A tryptophan set in a helix is the bulkiest residue of this site on the target, an N-acetyltransferase domain-containing protein from Priestia koreensis. The binder is an antibody Fv. All structures and all effects on binding described here come from computation, and none is measured.

Target sequence: MQSIHSSLDYFITTDQELFDQSFICDYLHNTSYWAKGRPYDVIQKSIHNSLSFGLFKGSPSNKKQVGFARLVTDQATFAYLADVFVVEVERGQGLGKWMVETVLTHPEISDIKRVMLVTNDAHDLYAQFGFTSLATPEKVMELKRQRP

Starting design: VH: QVQLVQSGGEVKKPGASVKVSCKASGYNIKQDPISWVRQAPGQGLEWMGWIKPLIGETNYEQKFQGRVTMTTDTSTGTAYMELRSLTSDDTAVYYCAREARDYIVYFSNNGFDVWGQGTTVTVSS VL: DIQLTQSPDSLAVSLGERATINCKSSQSLYRSAVEKYAIAWYQQKPGQPPKLLIYWASTRASGVPDRFSGSGSGTDFTLTISSLQAEDVAVYYCQQYYDYPYTFGGGTKVDIK

Here is the predicted structure of the unmutated complex.
Amino acid sequence: MQSIHSSLDYFITTDQELFDQSFICDYLHNTSYWAKGRPYDVIQKSIHNSLSFGLFKGSPSNKKQVGFARLVTDQATFAYLADVFVVEVERGQGLGKWMVETVLTHPEISDIKRVMLVTNDAHDLYAQFGFTSLATPEKVMELKRQRP
Amino acid sequence: QVQLVQSGGEVKKPGASVKVSCKASGYNIKQDPISWVRQAPGQGLEWMGWIKPLIGETNYEQKFQGRVTMTTDTSTGTAYMELRSLTSDDTAVYYCAREARDYIVYFSNNGFDVWGQGTTVTVSS
Amino acid sequence: DIQLTQSPDSLAVSLGERATINCKSSQSLYRSAVEKYAIAWYQQKPGQPPKLLIYWASTRASGVPDRFSGSGSGTDFTLTISSLQAEDVAVYYCQQYYDYPYTFGGGTKVDIK
């Protein structure tokens, strides 16, 4: 799947052969607040086992990766949106909004009744797409383990 | 069998409004923008604007700003176009259209691959 | 706004002969993210909606016969029907989707000579 920006020279793809794996790993491991210190082999495994989206500047033949998103999903009943980012120097052009739009309009995702995410600071972005706080947060349970 | 099926033709007086419906079937309307295009008798095609059904975002051609409202009801898979303050110059066939998506090669913005059958709006006194 | 000028306004072509329709844009339609030109061609028969023939200047839409082809670059684009058939009698429109507002050419009527 490949989506082209309507006016800027950017594209989004789910073709993982086009991904800059070291770029994604470096950003999540070193720069992200939520995945800082995550081992590179864990990051690579998560990319592989997710429906993953790469955001690129330029064209497939002359590209620079500038963002990423992934969905943990069965593509039928549930999706969890994780590891969404756009590099700081590329922010302010609506690329994050466009990436979320592209994720949610993906043919395998657009019919899913429940898409969940966790965010510390992007509530206004996701609210534009209909995300809300949990109506009954007490029904959501988690098992937290220490990293091996 | 992706289809866009539009509401029936209408006759209106100058100053009235018209609301045309466009029901999508065979795909999820939230996936792609819906554009509205009109064609006056014996004339060419004129793009009026689009709506992105997912979030309700619109983009109207400047000559229709203030007179047109595009909406969707995603629960029924239906897009709507309302044109207000009609004049005889608004007599036309109105089409809804979807941007092409090539499933084998996932390109967006591939022209308009699915069109409604058209809705004739006649504005006369 | 991007203006599209089609030529000729009409043409008559004998069955089995080549029909050529030109579309000239007021500016380049090149999209570097696709490395292609953002222009489409449509066929419209009386009482029917337009039908997509060609997109990205030269890509044939699904189900469109091989006799239809598109070419061109920069600002100059061409639709060619290599061997005109009776069912090809229609009006043909070019359309740019490079920038808003999207615009169409004025149309070219193709008839059998």

Binder residues carry H: or L: for the heavy or light chain, and target residues have no prefix. Numbering is sequential along each chain rather than following an antibody scheme.

At the start, CDR-H1 meets S110 and D111, while CDR-H2 forms salt bridges with K97 and E101 and covers F129. CDR-H3 lies against the target's N-terminus, and CDR-L1 reaches D9, S59 and S61. Each variant is built on, and compared with, the best design so far, called the working design.

## Variant 1

L:A33S, in CDR-L1, scores level with the working design. The alanine only grazes the target around D9, whereas the serine rests against D9. Elsewhere, H:L54 loses its packing on E101 and T105, which may offset the new contact. The edit is not kept.

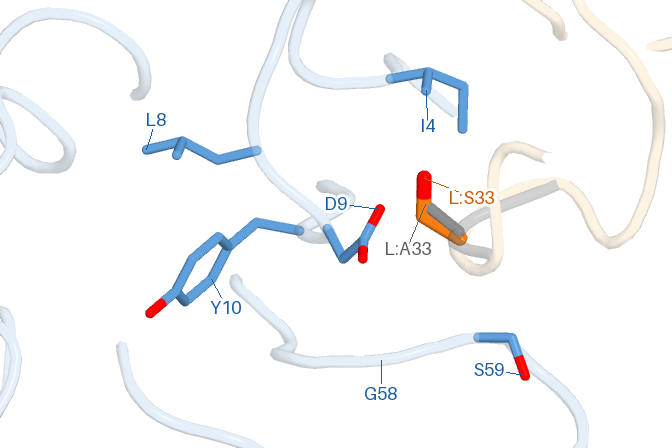
L:A33S near D9, Y10 and S59, with the old side chain gray, the new one orange and target residues blue. These views use one predicted model apiece and draw its polar contacts as dashes; the text counts only contacts that most of the models share.

## Variant 2

H:K52R, in CDR-H2, brings a large predicted loss and is rejected. The lysine packs against the helical E101 and forms a salt bridge with it, but the arginine variant cannot be placed reliably on the target. Since the charge is preserved, the longer side chain and broad guanidinium group probably fit poorly here.

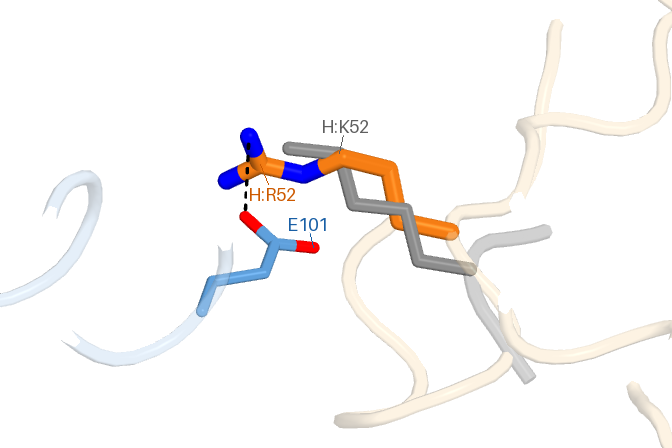
H:K52R beside E101.

## Variant 3

With H:L54F, H:Y106L, H:F107I and L:E35R, the design scores far below the working design. The original residues span the site: H:L54 touches E101, T105 and F129, H:Y106 and H:F107 cover M1 and I4, and L:E35 hydrogen-bonds to S59 and S61. No dependable pose emerges, so the cause cannot be traced to one edit, and none is kept.

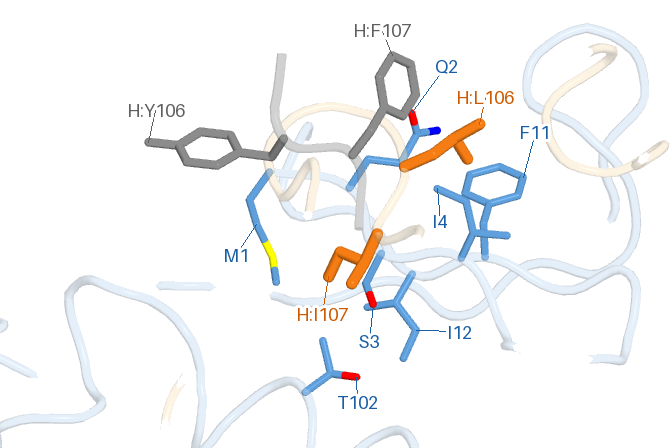
H:Y106L and H:F107I near M1, Q2 and I4, with the variant laid onto the earlier design's pose.

## Variant 4

The combination of H:I55S, H:Y106F, L:Y98F and L:Y100H underperforms in silico and is dropped. H:S55 still touches F129 and adds a hydrogen bond to E101. H:F106 packs on M1 and Q2 but lacks the tyrosine's backbone hydrogen bond with Q2. Both CDR-L3 positions remain at the fringe of S6. The missing backbone bond may contribute, as may lost packing of H:N28 on D111 and of H:L54 on E101.

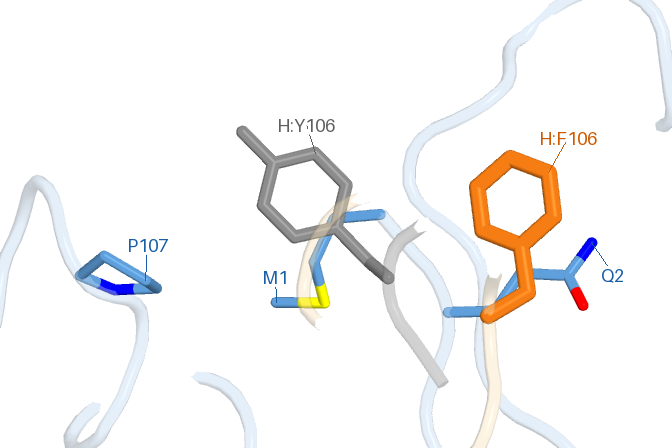
H:Y106F beside M1 and Q2.

## Variant 5

A design carrying H:I104V, H:Y106V, H:S108R and L:S32K is predicted to bind more tightly, and it becomes the working design. CDR-H3 now engages a target strand. Position H:104, previously without a stable contact, hydrogen-bonds through its backbone to T13 and T14. H:V106 pairs its backbone with I12 and packs against I12 and T102, where the tyrosine lay on M1.

H:R108 trades the serine's bond to the I4 backbone for one to S7, and its long side chain lies against W98, the helical tryptophan. L:K32 gives up a hydrogen bond to D9. Valine favors extended backbones, so strand pairing is a plausible source of the gain, although no edit is isolated.

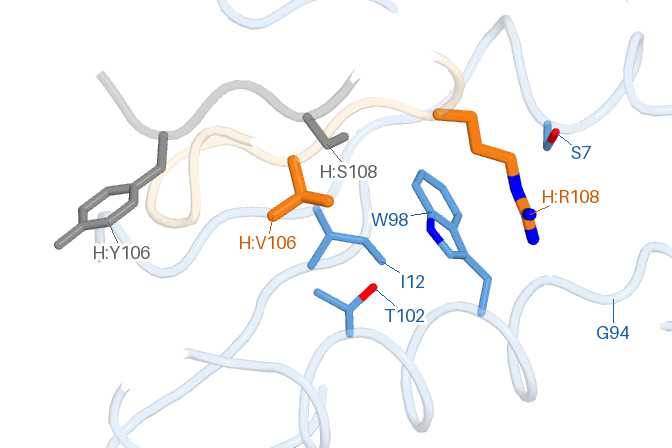
H:Y106V and H:S108R near S7, I12, W98 and T102, with the old binder laid onto the new pose.

## Variant 6

H:K30I, in CDR-H1, outperforms the working design in silico and is carried forward. The lysine merely brushes T105 and S110, while isoleucine packs against S110. A compact, branched side chain seems to sit more snugly on this loop than a flexible, charged one. L:R31 also gains packing and a hydrogen bond at S7.

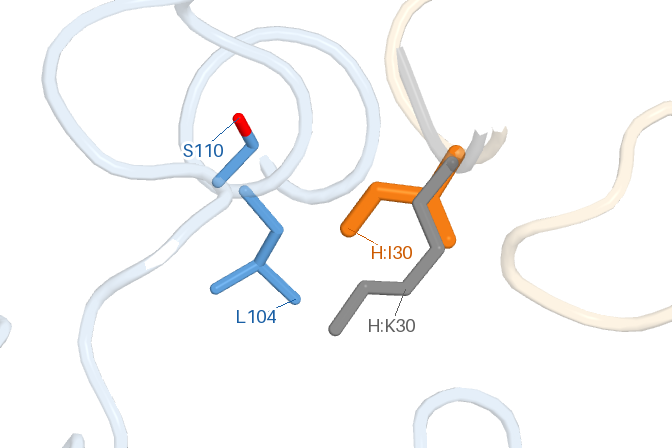
H:K30I near L104 and S110.

## Variant 7

Together, H:D32H, H:I55T, H:V105I and L:A33S yield a predicted gain, and all are retained. The pose shifts. H:I105 reaches F11 and P60, where the shorter valine had no lasting contact. L:S33 packs on D9 and Y10, in place of the alanine's I4 and D9. H:T55 stays on F129, and position H:32 has no steady partner before or after.

Elsewhere, H:R101 gains a hydrogen bond to T105 and the H:E57 salt bridge with K97 returns, while CDR-H3 releases contacts with Q2, S3 and I4. Added nonpolar packing on the strand may help, but the credit cannot be divided.

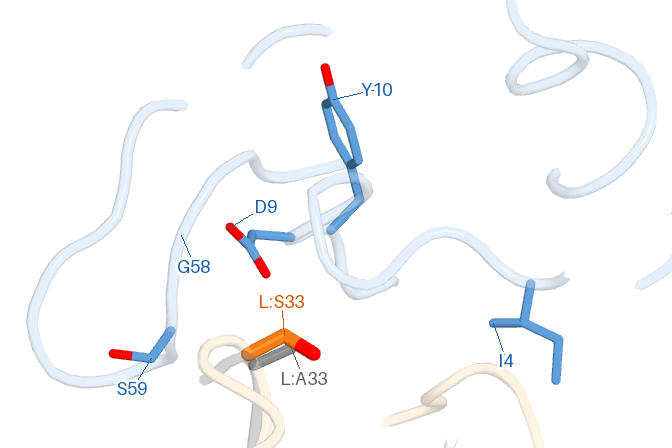
L:A33S near I4, D9 and Y10.

## Variant 8

The CDR-H3 pair H:Y103F and H:F107V scores above the working design and replaces it. Position H:103 packs on P107 with or without its hydroxyl. H:V107 gives up the phenylalanine's packing on F11 and only skims Y10, F11 and W98, while L:D99 gains packing on H5. These contacts do not readily explain the gain, though a smaller side chain might let the loop settle more easily.

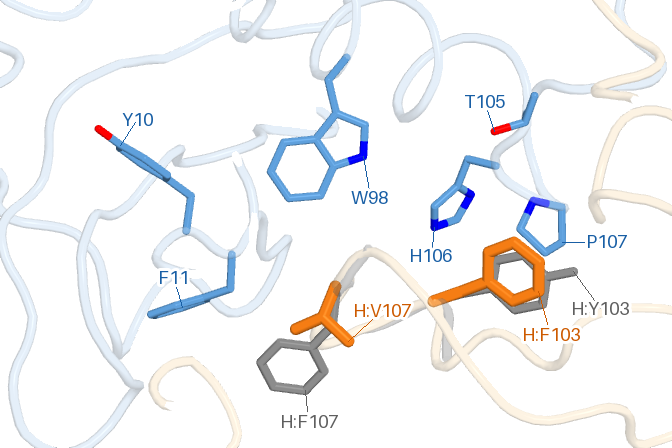
H:Y103F and H:F107V near F11, W98 and P107.

## Variant 9

L:Y98F with L:D99I, both in CDR-L3, leaves predicted binding essentially unchanged, and neither is adopted. Either aromatic residue at L:98 is peripheral to L8. L:I99 keeps the packing on H5 but cannot make the aspartate's hydrogen bonds to S3 and H5, which suggests that those bonds are dispensable.

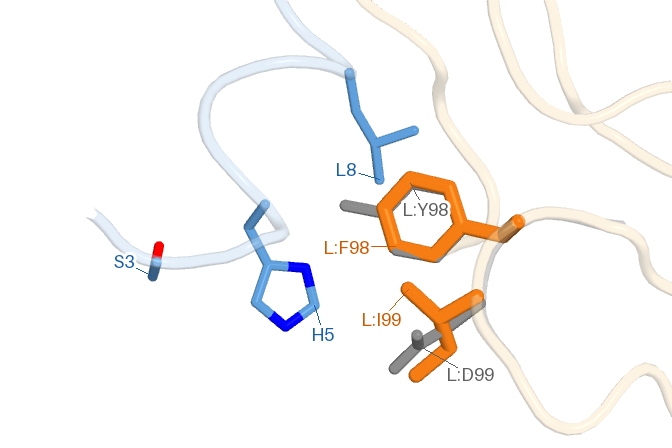
L:D99I and L:Y98F near S3, H5 and L8.

## Variant 10

The variant with H:I30L and H:R108P is predicted to bind far more weakly and is discarded. The edits replace an isoleucine that packs on S110 and an arginine that engages S7 and W98. Proline also restricts the backbone and removes its amide hydrogen, but without a reliable pose neither edit can be singled out.

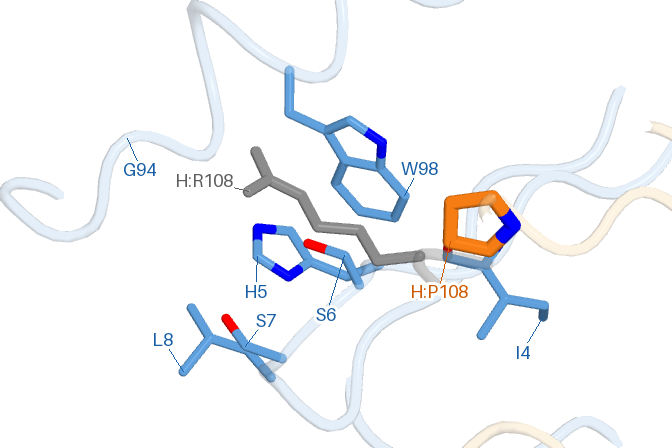
H:R108P near S7 and W98.

## Variant 11

H:R101Y, H:V107Y, H:R108G and L:K32S together score below the working design, which stands. H:Y101 loses the hydrogen bond to T105, and H:G108 has no side chain to reach S7 or W98. H:Y107 adds packing on F11 and a backbone bond to S7, while position L:32 stays marginal. L:D99 also loses hold of H5. The forfeited contacts appear to outweigh the new ones.

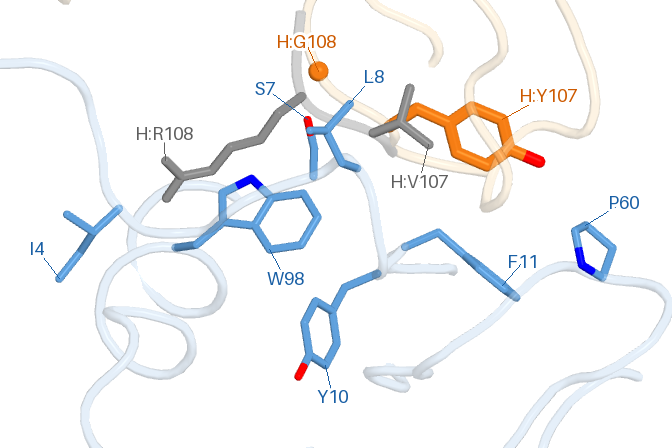
H:V107Y and H:R108G near S7, F11 and W98.

## Variant 12

A predicted loss follows H:I30R, H:F103Y, H:R108P and H:G111P, so the set is rejected. H:R30 only grazes the S110 loop, much like the original lysine, and nearby H:N28 and H:Q31 lose packing on S110 and P107. H:Y103 stays on P107, and position H:111 remains without a steady contact.

H:P108 packs on I4 and W98 but loses the S7 hydrogen bond. Proline here is therefore compatible with a modelled pose, and the loosened CDR-H1 may share responsibility for the decline.

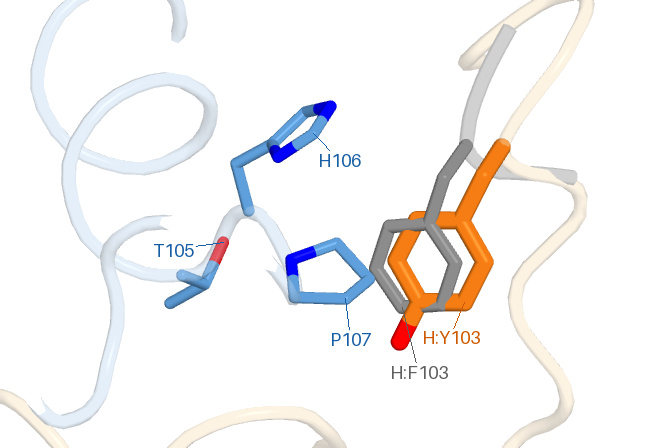
H:F103Y near T105, H106 and P107.

## Variant 13

With H:V106I, H:R108E, L:K32Q and L:Y98W, the design scores on a par with the working design and is not adopted. H:I106 preserves the valine's contacts with I12 and T102, and both light-chain positions remain peripheral. H:E108 still bonds to S7 and packs on W98, despite bringing a like charge near E101. Reach and hydrogen bonding may thus matter more at H:108 than positive charge, although added packing on F11 and H106 could mask a cost.

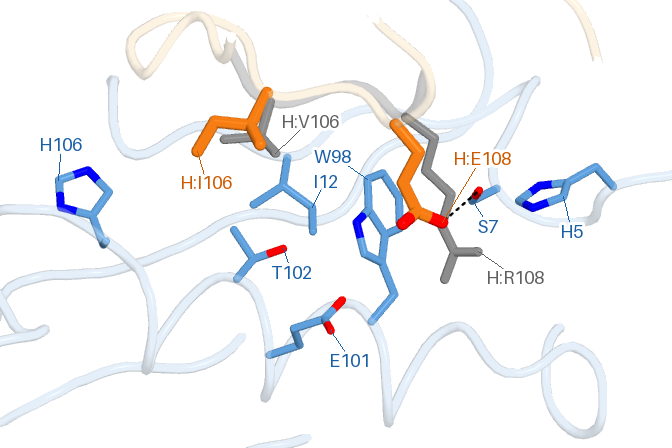
H:V106I and H:R108E near S7, I12, W98, E101 and T102.

## Variant 14

H:F103Y alone makes no appreciable difference in silico and is not kept. Both rings pack on P107, and added contacts of H:R101 with T102 and T105 bring no net benefit. The hydroxyl appears unimportant, which points to H:F107V as the likelier source of the gain in variant 8.

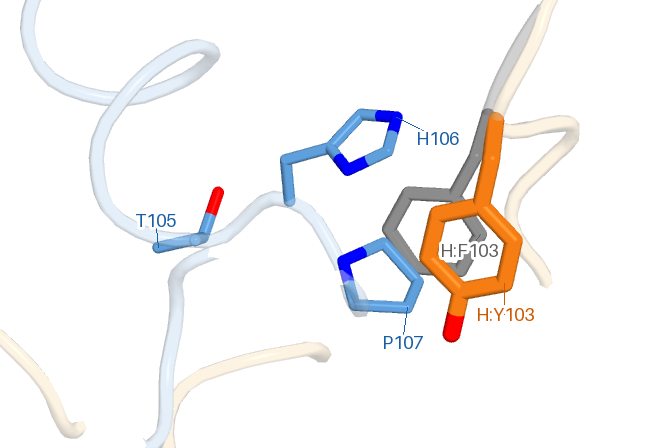
H:F103Y beside P107, with T105 and H106 nearby.

## Final design and target preferences

The best design overall is variant 8, which scores far above the start and has a confidently predicted interface. It carries H:K30I, H:D32H, H:I55T, H:Y103F, H:I104V, H:V105I, H:Y106V, H:F107V, H:S108R, L:S32K and L:A33S.

Final design: VH: QVQLVQSGGEVKKPGASVKVSCKASGYNIIQHPISWVRQAPGQGLEWMGWIKPLTGETNYEQKFQGRVTMTTDTSTGTAYMELRSLTSDDTAVYYCAREARDFVIVVRNNGFDVWGQGTTVTVSS VL: DIQLTQSPDSLAVSLGERATINCKSSQSLYRKSVEKYAIAWYQQKPGQPPKLLIYWASTRASGVPDRFSGSGSGTDFTLTISSLQAEDVAVYYCQQYYDYPYTFGGGTKVDIK

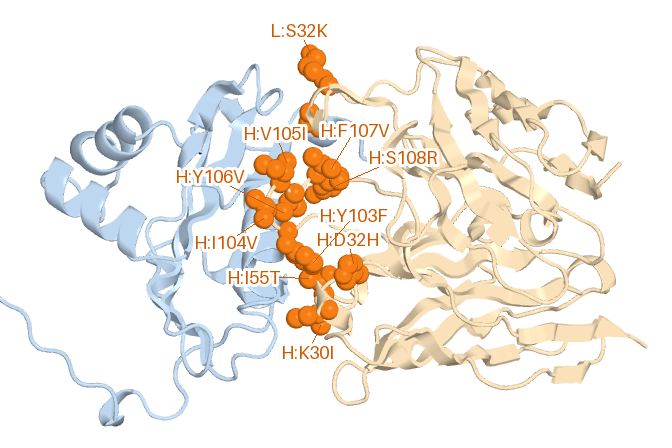
The whole final complex, with the target pale blue, the binder pale orange and side chains that differ from the start as orange spheres.

The predictions favor a CDR-H3 whose backbone pairs with I12 to T14, with branched nonpolar residues at H:104 to H:106 and packing on F11, I12 and T102. They also favor a small residue at H:107, either aromatic ring at H:103 against P107, and a long polar side chain at H:108 that reaches S7 and W98. Around this loop, the preferred designs place isoleucine at H:30 against S110, lysine at H:52 against E101, and H:L54 on L104, T105 and F129. Hydrogen bonds from H:R101 to T105 and from L:E35 to S59 and S61 persist in the final model, while L:32, L:98 and L:99 appear tolerant.

The clearest thing to avoid is arginine at H:52. Lysine at H:30 is also disfavored. Arginine at H:30, tyrosine at H:101, and glycine or proline at H:108 are suspect, though they accompany predicted losses only in combination with other edits.